Engineer: The target is a putative Zn-binding protein involved in type VI secretion, from Yersiniaceae, possibly a single domain of it: MTKPIIVLGDKTDHGGVVTTACSGFKSQGSLVACEGDTVVCPQHGTTVIIGHAQGFSVGGKNVAREGDQTSCGARLIARHYSLSSGR

The starting design is a 90-residue minibinder: SRKLIMRIARRAAFAFKAMGEEGLSKDEAIKKIAKKAGVSSAKMRRYMVLGLEIIRKHMPNVHYSHEEDAGVILAMFLDKNGVPLKLDQD

A model of the two together, with the target as the first chain:
Amino acid sequence: MTKPIIVLGDKTDHGGVVTTACSGFKSQGSLVACEGDTVVCPQHGTTVIIGHAQGFSVGGKNVAREGDQTSCGARLIARHYSLSSGR
Amino acid sequence: SRKLIMRIARRAAFAFKAMGEEGLSKDEAIKKIAKKAGVSSAKMRRYMVLGLEIIRKHMPNVHYSHEEDAGVILAMFLDKNGVPLKLDQD
């Protein structure tokens, strides 16, 4: 089962927005987000993406995927379906 | 050998990365990365073909629609194998 990766500008189910993507890699012009990247949540303020040990990382940080959580418990929602990875 | 596979993966990753991040055509990326790596354009093109084979063999759980995304996938492969993404590391 594969899940789409998360890129800069993606939203959460709390209405948050991914505001950093420090991986240094793009997919189709969108910067790939990883664990530790910032999500600004309208309900909870500045939060960070929580990495999962799924075995997919770039530069030592786990790549964020749809359904990964932020530190406020929000779930990431992908818009970028052209690249996905499984467990 | 492992050393050869990692060399292929690194060189291919940089070429695909140049396509995706700098907007270079495949030919432009090949010329740029071949020059930086000190190899012929023909050899660089072969590295890219072999890089796609590495993905097919070793990363079967990654799905991608656009060829230039092979760059980030090969970076994931290198990371999985404990190899930092640097062009001149052997």

What does the site look like?

Analyst: All structures and binding outcomes here are computed predictions, not measurements. The binder's helix 4 lies across target F25, F56 and L83, and hydrogen bonds to target S27, Q28, S57 and G60. Its helix 1 also reaches F25, while strand 1 and the flanking loops pair backbone to backbone with target S82, S84 and G86.

Engineer: The first design combines G20Y, Y64E and D69S. Binder G20 grazes target K26, Y64 brushes target S82 and L83, and D69 hydrogen bonds to target S27. What happens?

Analyst: The modelled interface deteriorates sharply, and no reliable binding pose emerges. Shortening D69 may break its hydrogen bond, and a charge in place of the Y64 ring may unsettle the strand, but the effects can't be separated.

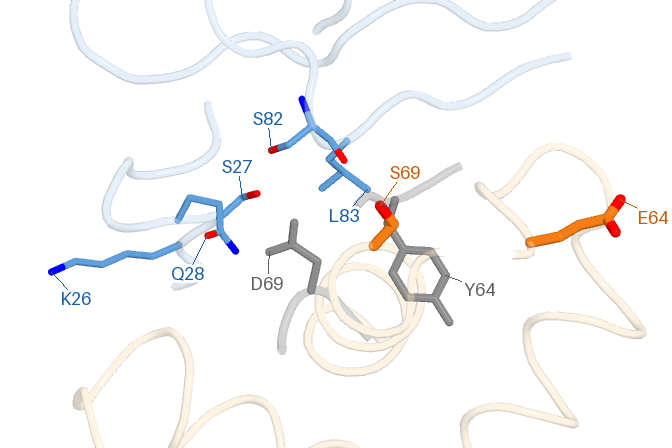
D69S and Y64E laid onto the earlier pose, with old side chains gray, new ones orange, and target K26, S27, Q28, S82 and L83 blue. Throughout, dashed lines are the polar contacts of just the one model drawn; only those that persist from model to model count as bonds in the text.

Engineer: From the start again, what about V62Y with H66Q? Binder V62 rests on target F56, and H66 hydrogen bonds to target Q28.

Analyst: The pair is predicted to destabilize the complex greatly. The binder can't be placed with confidence. Tyrosine may be too bulky beside F56, or glutamine may fail to reproduce histidine's fit against Q28.

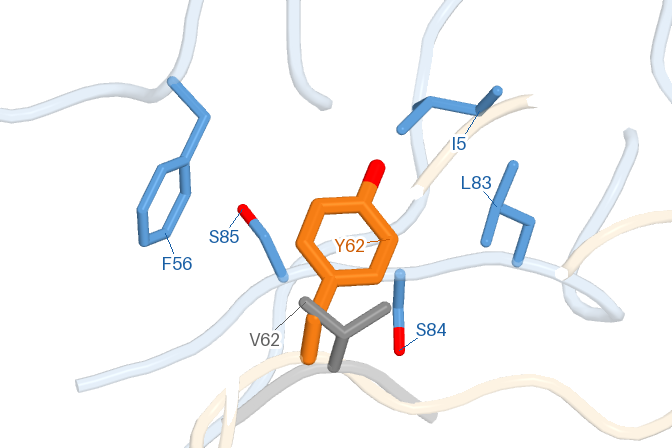
V62Y with target I5, F56, L83, S84 and S85.

Engineer: And G20Y alone, replacing the helix 1 glycine near target K26?

Analyst: The modelled interface improves, making this the running best. Y20 itself still only grazes K26, so its contacts don't explain the gain. Elsewhere, binder E68 settles against target Q28 and D79 against target V58, while some packing on target S27 and G86 is lost.

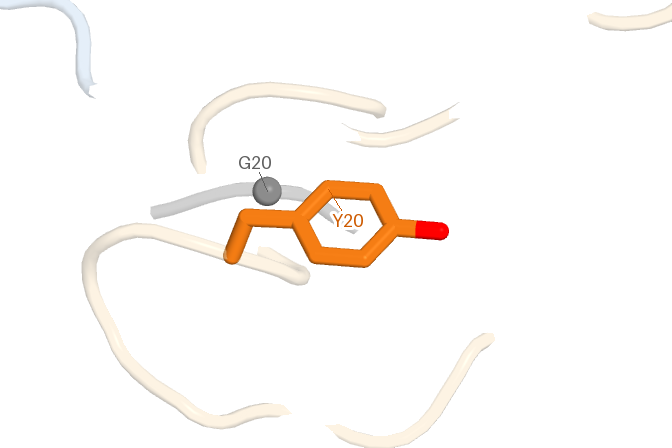
G20Y, with no target residue close enough to be drawn.

Engineer: On that background comes V72F, in helix 4, where valine touches target F25. How does it fare?

Analyst: It is predicted to destabilize the complex and isn't kept. F72 reaches target F25, V32, V58, V63 and L83, but binder A75 loses target V58, and L85 loses target F25. The ring may gain its contacts at its neighbours' expense in this background.

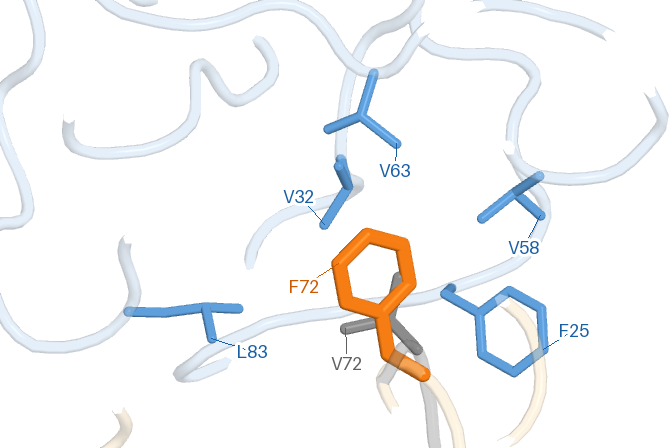
V72F with target F25, V32, V58, V63 and L83.

Engineer: Suppose V72F comes with F16Y. Binder F16, in helix 1, has no lasting contact with the target.

Analyst: Then the modelled interface deteriorates severely against the running best. F72 reaches the same hydrophobic patch, and Y16 stays off the target. The added hydroxyl might disturb the binder's own packing, though the contacts don't establish that.

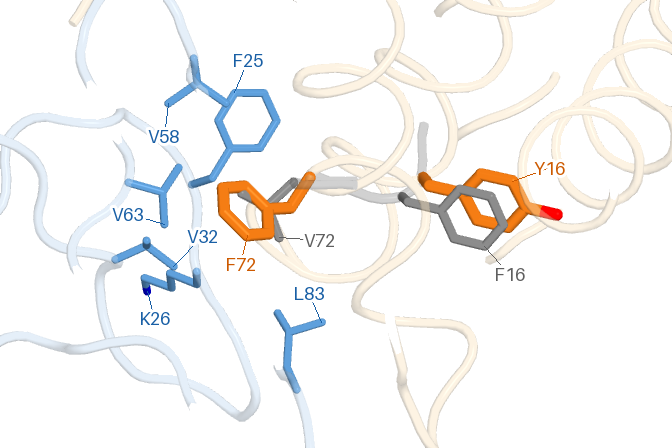
V72F and F16Y with target F25, K26, V32, V58, V63 and L83.

Engineer: Now V72F comes with Y20G and H63K. Binder Y20 skims target K26, while H63, in strand 1, touches target T2 and pairs with the target S84 backbone.

Analyst: This combination is predicted to stabilize the complex. It becomes the running best, differing from the start by H63K and V72F. K63 keeps histidine's contacts, G20 has no steady ones, and F72 covers the same patch. The ring's value seems to depend on its background, but no single mutation can take the credit.

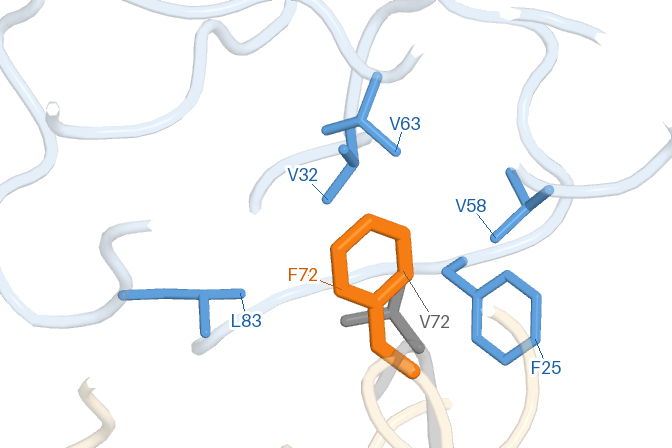
V72F amid target F25, V32, V58, V63 and L83.

Engineer: What does F72I do, given that the ring touches target F25, V32, V58, V63 and L83?

Analyst: The modelled interface is essentially unchanged, and F72 stays. Isoleucine reaches only F25 and V32, which suggests that a branched hydrophobic residue suffices and that more contacts need not mean more predicted stability.

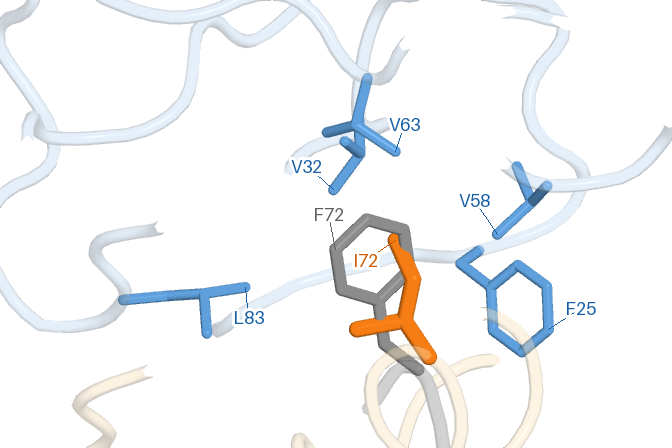
F72I with target F25, V32, V58, V63 and L83.

Engineer: Next are K63P and Y64F in strand 1. Binder K63 contacts target T2 and S84, and Y64 lightly touches target S82 and L83.

Analyst: They are predicted to destabilize the complex heavily. The pose shifts, neither new residue holds a target contact, and binder M59 leaves target F56. Proline lacks a backbone NH and fits strands poorly, so it plausibly breaks the pairing with S84, although Y64F may contribute.

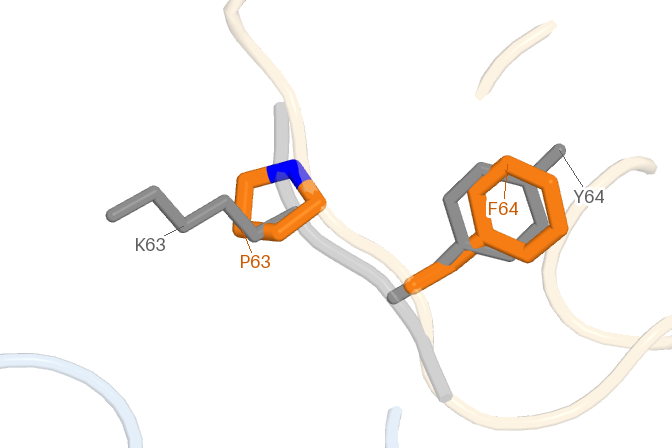
K63P and Y64F, with the old binder laid onto the new pose and no target residue near enough to draw.

Engineer: How about E68T, A75V and D79N along helix 4? Binder E68 hydrogen bonds to target Q28, A75 touches target F25, and D79 bonds to the backbone of target G59 and G60.

Analyst: The modelled interface deteriorates markedly. T68 keeps the Q28 bond and V75 adds target V58. N79 still lies against target S57 and V58 but loses both glycine bonds. A carboxylate probably suits that loop's backbone NH groups better than an amide does, though D79N isn't tested alone.

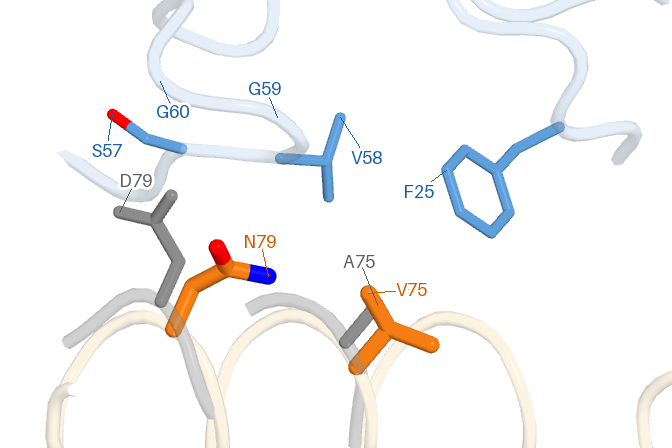
D79N and A75V with target F25, S57, V58, G59 and G60.

Engineer: Another design has Y64F, H66E and F72D. Binder Y64 borders target S82 and L83, H66 bonds to target Q28, and F72 covers the hydrophobic patch. What follows?

Analyst: A large destabilization of the complex is predicted. The binder docks differently, with F64 on target F56 and E66 out of contact. D72 meets target I5 and F56 and forms a salt bridge with target R65. Burying a charge in the original patch is likely costly, which could explain the move.

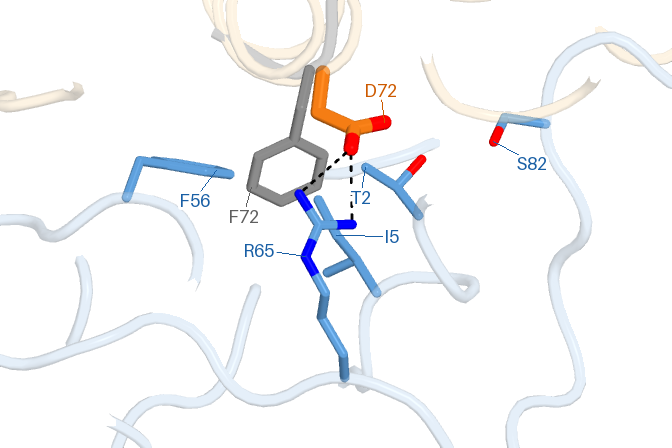
F72D with target T2, I5, F56, R65 and S82, the old binder laid onto the new pose.

Engineer: And F72R with A75V? Both old residues touch target F25, with F72 spanning the rest of the patch.

Analyst: The modelled interface deteriorates, again in a different pose. R72 hydrogen bonds to target T2 and the K3 backbone and touches target F56, but sits near the like charge of target R65. V75 only brushes target S27 and Q28. The patch seems to disfavor either charge, though neither is tried alone.

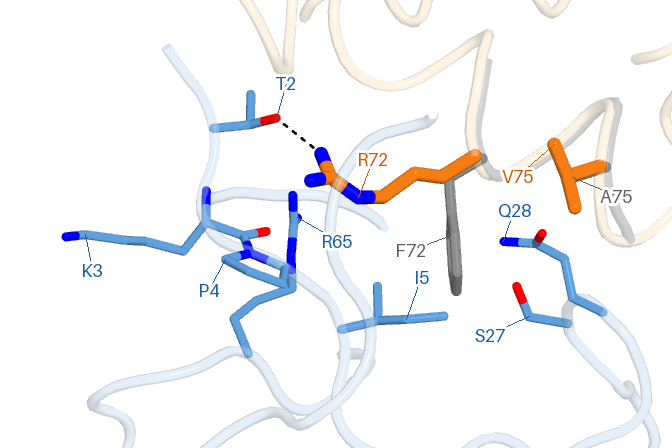
F72R and A75V with target T2, K3, S27, Q28 and R65, the old binder laid onto the new pose.

Engineer: Consider E21D with K63V. Binder E21, in helix 1, lies against target F25 and K26 and bonds to the K26 backbone. K63 touches target T2 and pairs with target S84.

Analyst: Predicted stability stays about level, so the running best stands. D21 only grazes target G24 and K26, and the new valine loses T2 but keeps the S84 bond. At binder position 63, the backbone probably matters more than the side chain.

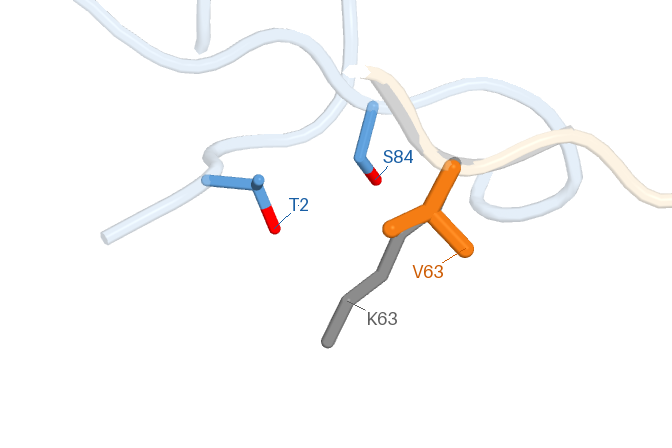
K63V with target T2 and S84.

Engineer: What of Y64F with F72Y? That removes a hydroxyl near target S82 and L83, and adds one to the ring on the hydrophobic patch.

Analyst: The modelled interface deteriorates greatly. The pose shifts, putting F64 on target F56 and Y72 on target I5, F56 and L83, and bonds to the backbone of target G24, K26 and G86 disappear. The patch may reject a hydroxyl, but every design replacing Y64 fares badly, so either mutation could be responsible.

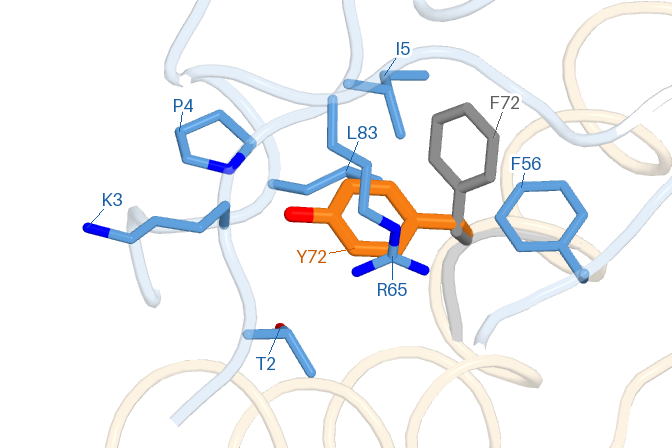
F72Y with target residues including I5, F56 and L83, the old binder laid onto the new pose.

Engineer: Then E21S with S65A? Binder E21 contacts target F25 and K26, and S65, in the loop after strand 1, sits against target S82 and pairs with its backbone.

Analyst: These are predicted to stabilize the complex, and both join the running best. S21 keeps the K26 backbone bond without glutamate's packing, A65 keeps serine's contacts, and binder A75 gains target V58. Serine may make its bond at a lower cost in flexibility, but neither mutation is isolated.

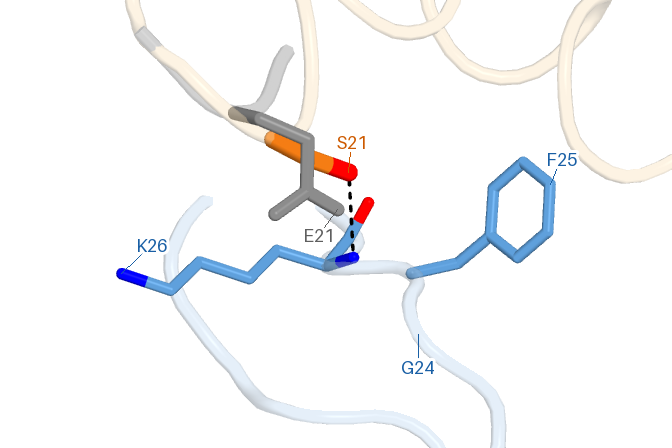
E21S with target G24, F25 and K26.

Engineer: How do E68F and D69E fare? Binder E68 hydrogen bonds to target Q28, and D69 bonds to target S27 while touching target L83.

Analyst: They are predicted to destabilize the complex severely, leaving no dependable pose. Phenylalanine can't supply the Q28 bond, and glutamate may be too long for S27. Either could account for it.

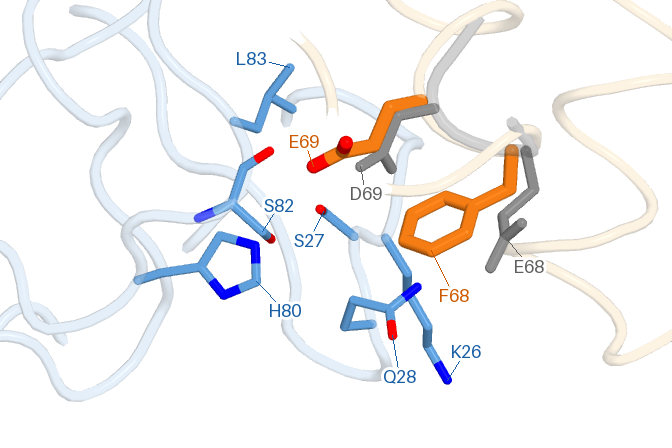
D69E and E68F laid onto the earlier pose, with target K26, S27, Q28, H80, S82 and L83.

Engineer: What about M76Q alone? That helix 4 methionine nestles against target F56 and V63.

Analyst: The modelled interface deteriorates sharply. Q76 keeps F56, leaves V63, touches target S85 and bonds to the target G86 backbone. Meanwhile binder N61 loses its own G86 bond, and M59 and V62 come off target F56. The amide likely seeks a polar partner and disrupts the hydrophobic cluster in doing so.

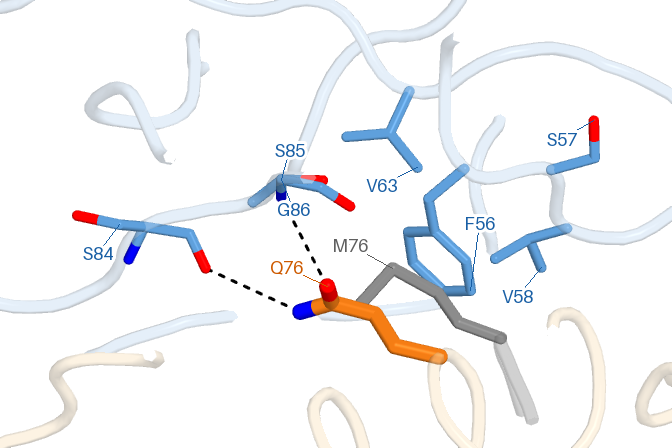
M76Q with target residues including F56, V63, S85 and G86.

Engineer: And G20S with A65G? Binder G20 just reaches target K26, and A65 rests on target S82 and pairs with its backbone.

Analyst: The complex is predicted to be strongly destabilized. S20 gains a bond to the K26 backbone, while G65 keeps its S82 bond but loses the packing. Binder I73, M76 and K80 lose target L83, V63 and F56, respectively. Glycine may loosen the loop leading into helix 4, though G20S could share the blame.

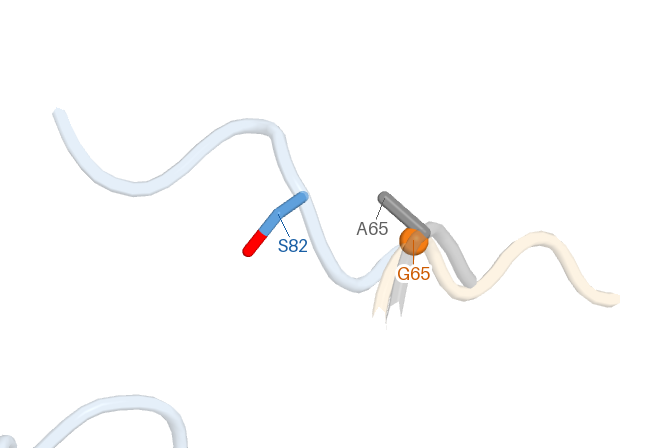
A65G with target S82.

Engineer: Which design comes out best overall?

Analyst: The one carrying E21S, H63K, S65A and V72F. Its modelled interface is greatly improved over the start and is predicted with confidence: SRKLIMRIARRAAFAFKAMGSEGLSKDEAIKKIAKKAGVSSAKMRRYMVLGLEIIRKHMPNVKYAHEEDAGFILAMFLDKNGVPLKLDQD

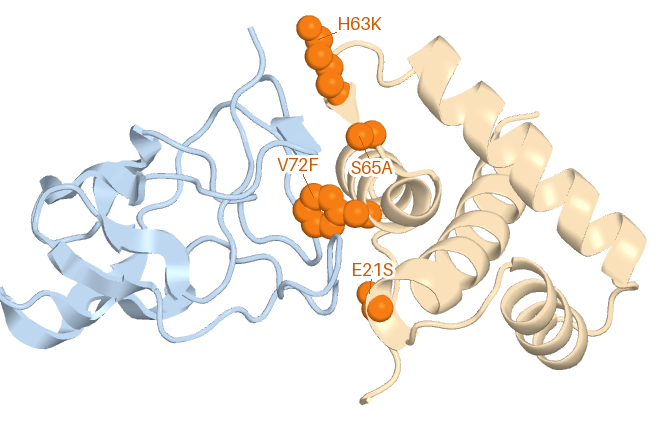
The whole final complex, with the target pale blue, the binder pale orange and side chains that differ from the start as orange spheres.

Engineer: So what does this target want from a binder?

Analyst: The predictions favor a hydrophobic centre on helix 4: phenylalanine or isoleucine at 72 against target F25 and V32, methionine at 76 against target F56 and V63, and I73 and A75 alongside. Binder M59 and V62 add cover for target F56.

Around that centre they favor polar partners, with binder H66 and E68 facing target Q28, D69 facing target S27, and D79 facing the backbone of target G59 and G60. Serine at 21 is enough to bond to the target K26 backbone. Binder positions 61, 63 and 65 pair with the backbone of target G86, S84 and S82, with 63 accepting several side chains and alanine serving well at 65.

They disfavor charged or polar groups at 72, glutamine at 76, tyrosine at 62, proline at 63, glycine at 65, and replacing Y64 or the polar partners at 66, 68, 69 and 79. Of those warnings, only M76Q rests on a single mutation, so the others are less certain.